# Varying an antibody Fv against ribosome hibernation promoting factor

The target is ribosome hibernation promoting factor from Bacteroidota.

Target sequence: MKVHTEAVQFKADSKLIDYVEKKVGKMEQYFDHIIEAQVYLKLENSGQVRDKIAEVRLSVPGDTIIVKETSKTFEASIDSAVDTLKRQLIKYKEKNDKVTR

Starting Fv, with each chain numbered sequentially: VH: DVQLQESGPSLVKPSQTLSLTCSVTGDSLRRYGWSWIRKFPGNRLEYMGYVLRSGITDYNPSLKSRISITRDTSKNQYYLDLNSVTTEDTATYYCANGGLYYWGQGTLVTVSA VL: DIVLTQSPATLSVTPGNSVSLSCRASQSVEQFLHWYQQKSHESPRLLIKYASQLESGIPSRFSGSGSGTDFTLSINSVETEDFGMYFCQQIYGDPITFGGGTKLEIK

Every structure here, like every gain, loss or tie in binding, is a computational estimate rather than a measurement.

## Heavy Tyr32→Lys and light Gln53→Lys

With heavy Tyr32→Lys and light Gln53→Lys, predicted affinity rises relative to the starting design. The original residues, in CDR-H1 and CDR-L2, lie against target Asp32 and Glu94 respectively, the glutamine also forming a hydrogen bond. Each lysine keeps the packing and makes a salt bridge. Charge pairing probably helps, although the replacements cannot be credited separately. This mutant becomes the template, the best design so far, on which further replacements are made.

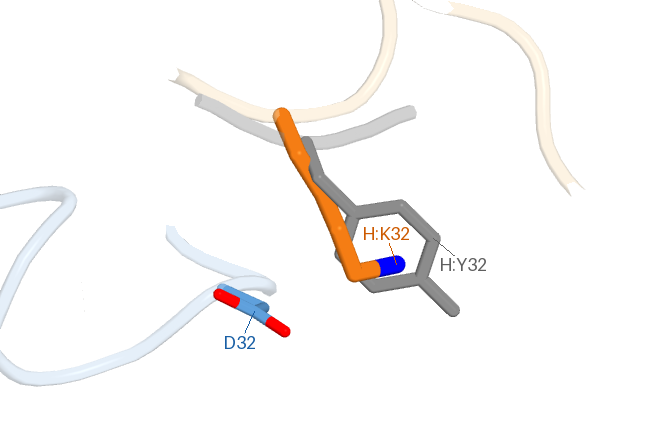
Heavy Tyr32→Lys beside target Asp32, with the old side chain gray, the new one orange and the target blue. Here and below, any dashes link polar atoms that lie close in one sampled model; the text follows the consensus of the predictions, so the two can differ.

## Heavy Lys32→Tyr and light Ile91→Phe

Introducing heavy Lys32→Tyr and light Ile91→Phe is predicted to lower binding sharply. The restored tyrosine gives up the salt bridge to target Asp32. In CDR-L3, phenylalanine still rests on target Tyr30 but loses isoleucine's backbone hydrogen bond to it, and light Phe32 loses its own contact there. The larger ring may crowd this spot, but either replacement could contribute.

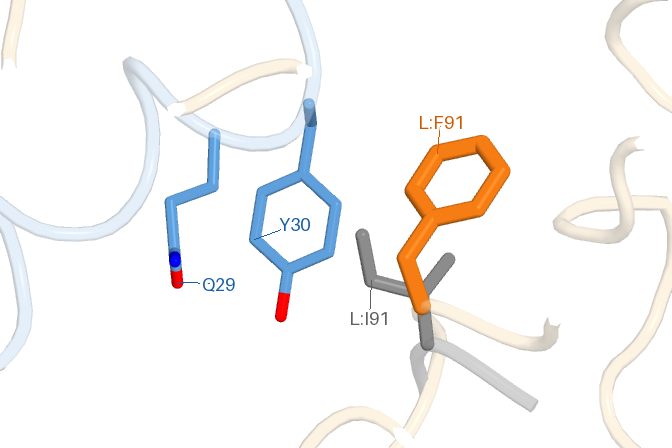
Light Ile91→Phe with target Gln29 and Tyr30.

## Heavy Gly33→Asp

Predicted binding by the heavy Gly33→Asp mutant trails far behind that of the template. This CDR-H1 glycine hydrogen-bonds through its backbone to target Glu28. The mutant cannot be placed reliably on the target, perhaps because the new carboxylate and that glutamate repel each other.

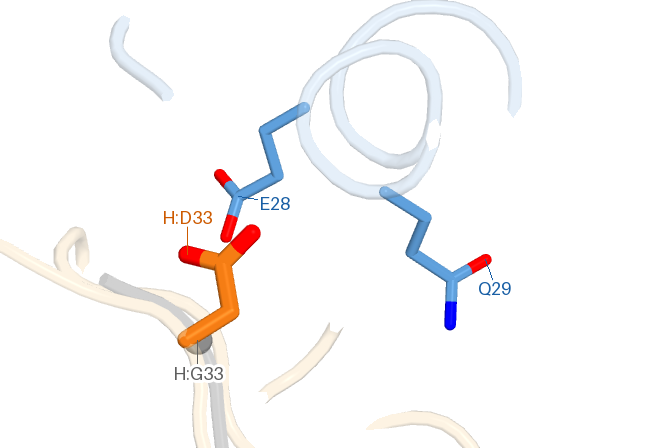
Heavy Gly33→Asp, laid onto the template's pose, near target Glu28 and Gln29.

## Light Tyr92→Lys

For the light Tyr92→Lys mutant, computed affinity falls. This CDR-L3 position keeps its backbone hydrogen bond to target Lys86 and gains a salt bridge to target Asp83, but brings a positive charge close to target Arg87. Elsewhere, heavy Leu52 and Arg53 lose contacts with target Glu28. Repulsion and rearrangement may together outweigh the new bridge.

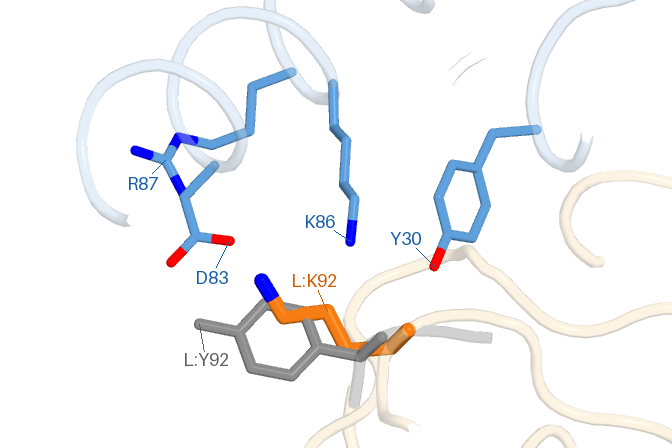
Light Tyr92→Lys among target Asp83, Lys86 and Arg87.

## Heavy Tyr101→Phe and light Tyr50→Arg

Introducing heavy Tyr101→Phe and light Tyr50→Arg is expected to leave binding about the same. Lacking a hydroxyl, the CDR-H3 phenylalanine leans on target Asp32 instead of hydrogen-bonding to it. In CDR-L2, tyrosine bonds to the backbone of target Tyr30 and covers target Ile90, whereas arginine only grazes the surface. New contacts elsewhere, including a backbone hydrogen bond between heavy Arg31 and target Met1, may compensate. Neither replacement is kept.

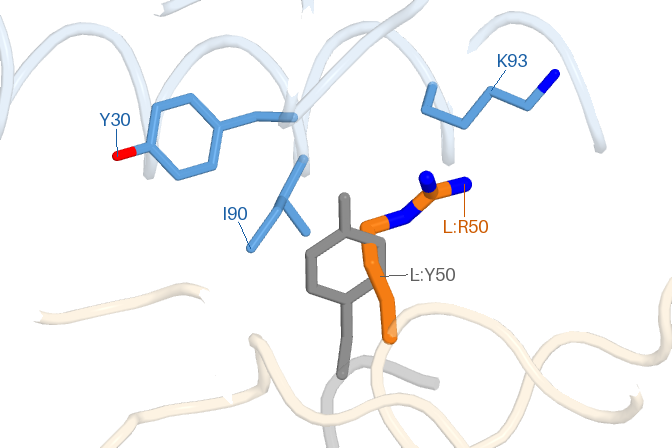
Light Tyr50→Arg with target Tyr30, Ile90 and Lys93.

## Heavy Thr57→Asp and Gly98→Arg

Modelled binding with heavy Thr57→Asp and Gly98→Arg falls far short of the template's. The CDR-H2 threonine makes a backbone hydrogen bond to target Lys22, and the CDR-H3 glycine just reaches target Gln29. No dependable complex emerges for the mutant. Arginine might be repelled by nearby target Lys26, though the aspartate could also be responsible.

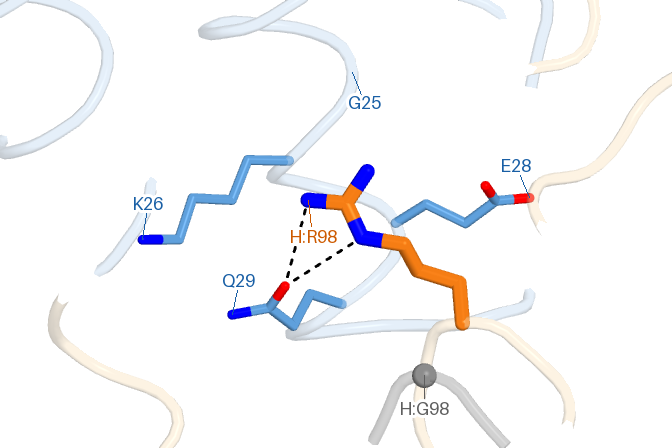
Heavy Gly98→Arg near target Lys26, Glu28 and Gln29.

## Heavy Leu52→Glu

For the heavy Leu52→Glu mutant, predicted affinity drops steeply. The CDR-H2 leucine nestles against target Gly25, Lys26 and Glu28, and with glutamate the binding mode becomes uncertain. A likely reason is the cost of burying a charge against the helix, next to another acid.

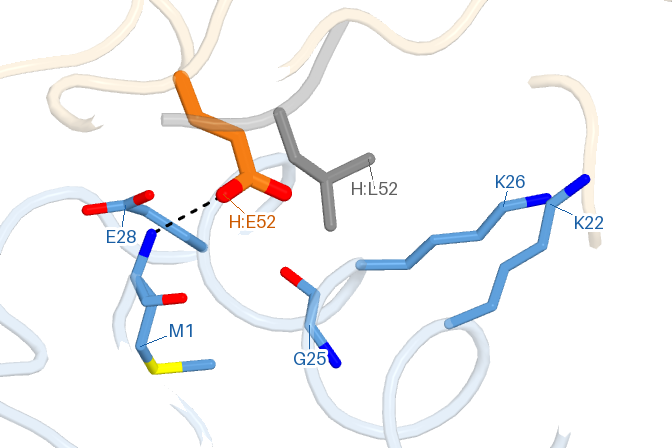
Heavy Leu52→Glu beside target Gly25, Lys26 and Glu28.

## Heavy Gly33→Arg and Leu52→Val

Introducing heavy Gly33→Arg and Leu52→Val is predicted to weaken binding greatly. Both original residues contact target Glu28, and the mutant has no trustworthy placement. Arginine may be too bulky for the glycine's space, or valine too short to reproduce leucine's packing.

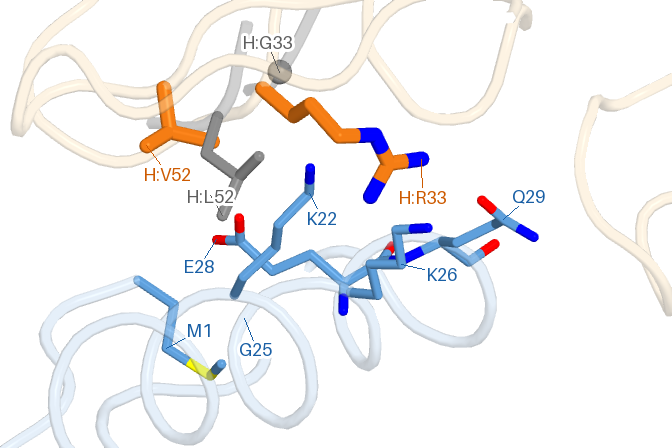
Heavy Leu52→Val and Gly33→Arg around target Gly25, Lys26, Glu28 and Gln29.

## Heavy Ile56→Val and light Phe32→Thr

Computed binding with heavy Ile56→Val and light Phe32→Thr lags far behind the template's. The CDR-H2 isoleucine only brushes target Glu21 and Lys22, while the CDR-L1 phenylalanine spans target Tyr30, Lys86, Arg87 and Ile90. Losing that broad ring is plausibly costly, but the replacements are not tested apart and the mutant's contacts are unresolved.

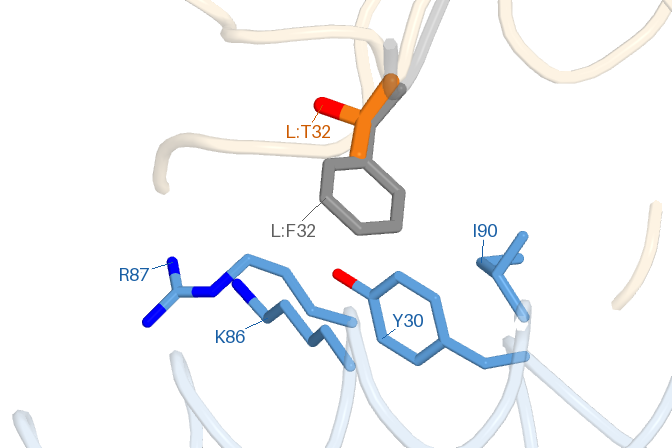
Light Phe32→Thr, laid onto the template's pose, with target Tyr30, Lys86, Arg87 and Ile90.

## Heavy Arg53→Leu and light Ile96→Val

With heavy Arg53→Leu and light Ile96→Val, predicted affinity declines. The CDR-H2 arginine lies against target Met1, pairs with target Glu28 and hydrogen-bonds to the backbone of target Asp32 and Ile34. Leucine has no polar tip for these bonds and merely skims target Met1 and Lys2. In CDR-L3, valine loses isoleucine's faint contact with target Gln29. The Fv also shifts, possibly because the arginine no longer anchors it.

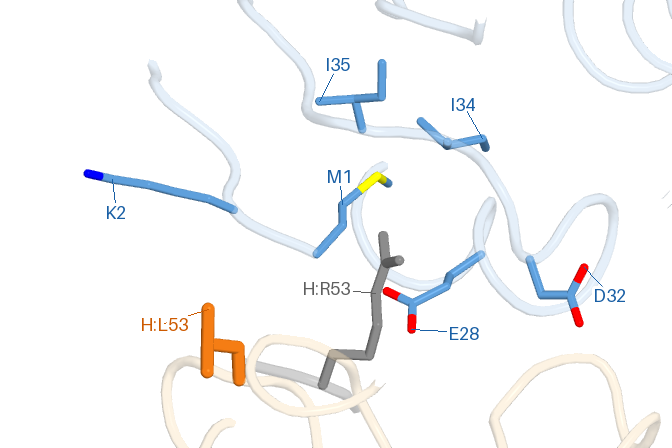
Heavy Arg53→Leu with target Met1, Glu28, Asp32 and Ile34.

## Heavy Gly33→Ala, heavy Arg53→Lys and light Ile91→Asn

Introducing heavy Gly33→Ala, heavy Arg53→Lys and light Ile91→Asn is expected to reduce binding severely. The modelled complex is too uncertain to assign a cause. Lysine keeps the charge that pairs with target Glu28 but may not reproduce arginine's hydrogen bonds, and asparagine offers target Tyr30 less nonpolar surface. The effect of alanine's methyl group cannot be separated from these.

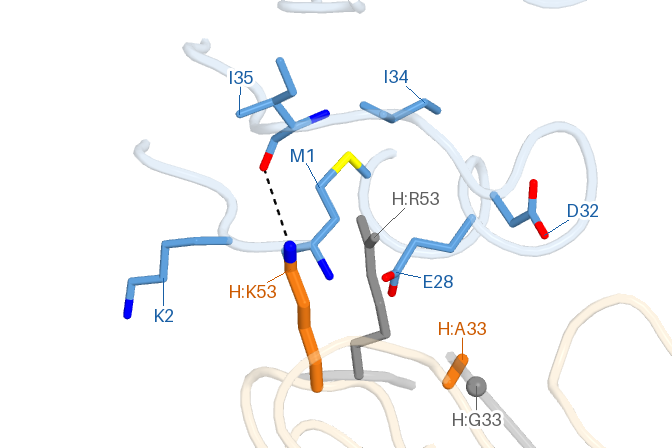
Heavy Arg53→Lys and Gly33→Ala near target Met1, Glu28, Asp32 and Ile34.

## Heavy Gly98→Met

Predicted binding by the heavy Gly98→Met mutant surpasses that of the template. Where glycine hardly meets target Gln29, methionine settles against both it and target Lys26. Heavy Tyr50 exchanges its contacts with target Glu28 and Gln29 for packing against that lysine. A flexible, uncharged side chain appears to fill spare room, suggesting that length alone does not explain the earlier arginine mutant. This design becomes the template.

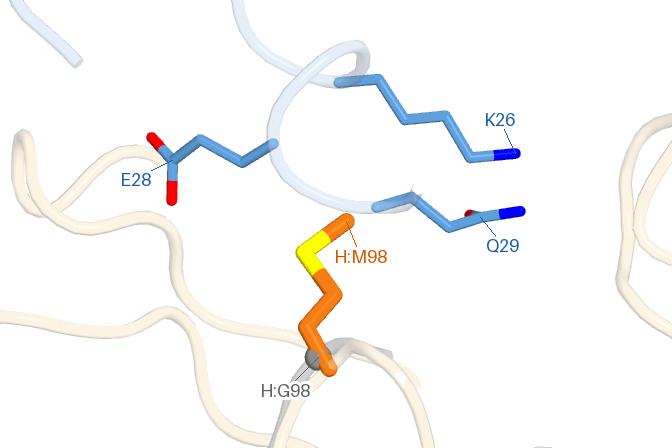
Heavy Gly98→Met with target Lys26, Glu28 and Gln29.

## Heavy Ile56→Thr, light Phe32→Asn and light Asp94→Asn

With heavy Ile56→Thr, light Phe32→Asn and light Asp94→Asn, computed affinity falls far below the new template's. The replacements remove an isoleucine lying against target Glu21 and Lys22, the ring covering target Tyr30 and Ile90, and a CDR-L3 charge paired with target Lys26. Any of these losses could matter, and no reliable structure distinguishes them.

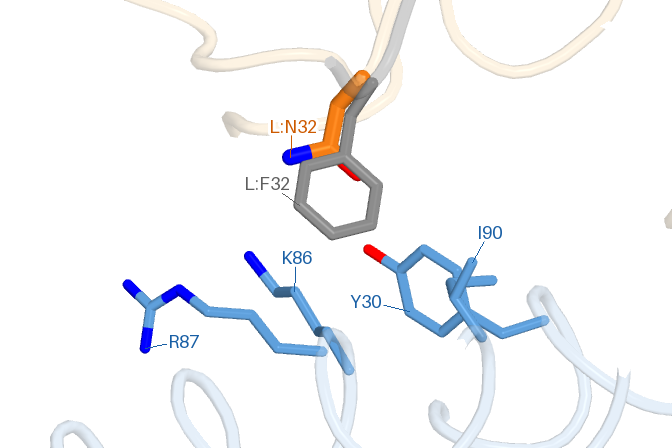
Light Phe32→Asn, laid onto the template's pose, with target Tyr30, Lys86, Arg87 and Ile90.

## Light Tyr92→His

Introducing light Tyr92→His leaves predicted binding essentially level. Histidine retains the backbone hydrogen bond to target Lys86 and bonds to it through its side chain too, while light Asp94 stops packing against target Lys26. The added bond may gain little over bonding to water. The template stays unchanged.

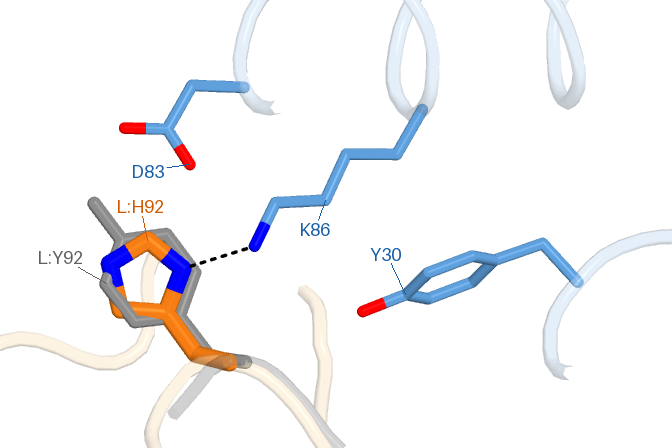
Light Tyr92→His beside target Tyr30, Asp83 and Lys86.

## Heavy Lys32→Ile and Tyr101→Val

Modelled binding with heavy Lys32→Ile and Tyr101→Val trails the template's by a wide margin. Isoleucine rests against target Asp32, as lysine does in this template. Valine, however, loses tyrosine's hydrogen bond to that aspartate and its packing against target Arg101. Heavy Arg53 also sheds some hydrogen bonds, and a new salt bridge from heavy Arg31 to target Asp32 apparently cannot compensate.

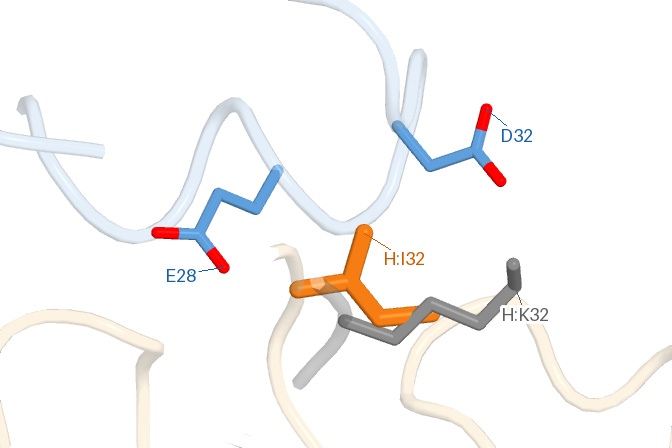
Heavy Lys32→Ile near target Glu28 and Asp32.

## Heavy Gly33→Ala, light Tyr92→His and light Ile96→Asp

With heavy Gly33→Ala, light Tyr92→His and light Ile96→Asp, predicted affinity rises. Alanine, like glycine in this template, only grazes target Glu28, and histidine again bonds to target Lys86. Aspartate turns isoleucine's marginal contact with target Gln29 into a hydrogen bond and forms a salt bridge with target Lys26. Light Asp94 now pairs with target Lys23 as well. These charge pairs could explain the gain, since histidine alone is neutral, but no mutant isolates the aspartate or alanine. All three replacements are kept.

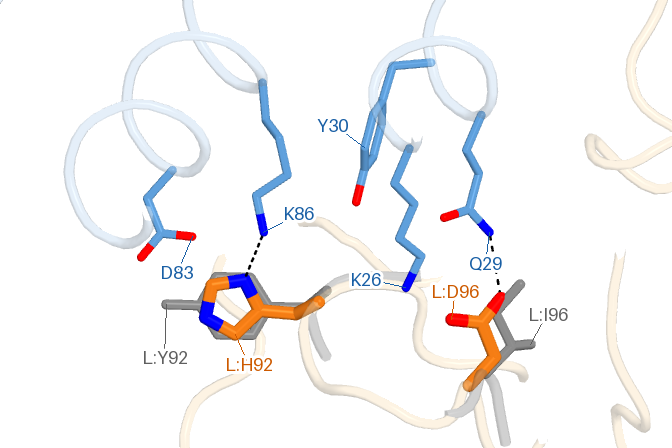
Light Tyr92→His and Ile96→Asp with target Lys26, Gln29 and Lys86.

## The resulting design

This last mutant is the best overall, with predicted binding far stronger than the start's. It carries heavy Tyr32→Lys, Gly33→Ala and Gly98→Met, and light Gln53→Lys, Tyr92→His and Ile96→Asp.

Final Fv: VH: DVQLQESGPSLVKPSQTLSLTCSVTGDSLRRKAWSWIRKFPGNRLEYMGYVLRSGITDYNPSLKSRISITRDTSKNQYYLDLNSVTTEDTATYYCANMGLYYWGQGTLVTVSA VL: DIVLTQSPATLSVTPGNSVSLSCRASQSVEQFLHWYQQKSHESPRLLIKYASKLESGIPSRFSGSGSGTDFTLSINSVETEDFGMYFCQQIHGDPDTFGGGTKLEIK

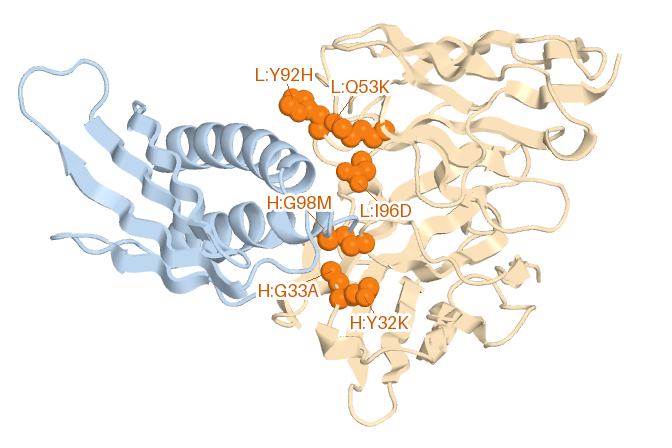
The final complex, with the target pale blue, the Fv pale orange and side chains that differ from the start as orange spheres.

## What this target wants from a binder

The predictions favor uncharged packing along the target helix from Gly25 to Tyr30, supplied by heavy Leu52, heavy Met98 and light Ile91. They also favor keeping the ring of light Phe32 across target Tyr30 and Ile90, an aromatic residue at heavy 101, and heavy Arg53 to engage target Glu28 and the adjacent backbone.

Around this core, the favored designs match local charge. Heavy Asp58 and light Asp94 and Asp96 face target Lys22, Lys23 and Lys26, while light Lys53 faces target Glu94. Heavy Lys32 is less certain, since its salt bridge does not persist in the final model. Light 92 accepts tyrosine or histidine.

The models argue against an acid at heavy 33 or 52 and lysine at light 92. Less firmly, because those replacements come in combinations, they suggest keeping heavy 33 small and avoiding arginine at heavy 98, phenylalanine or asparagine at light 91, and small side chains at light 32 or heavy 101.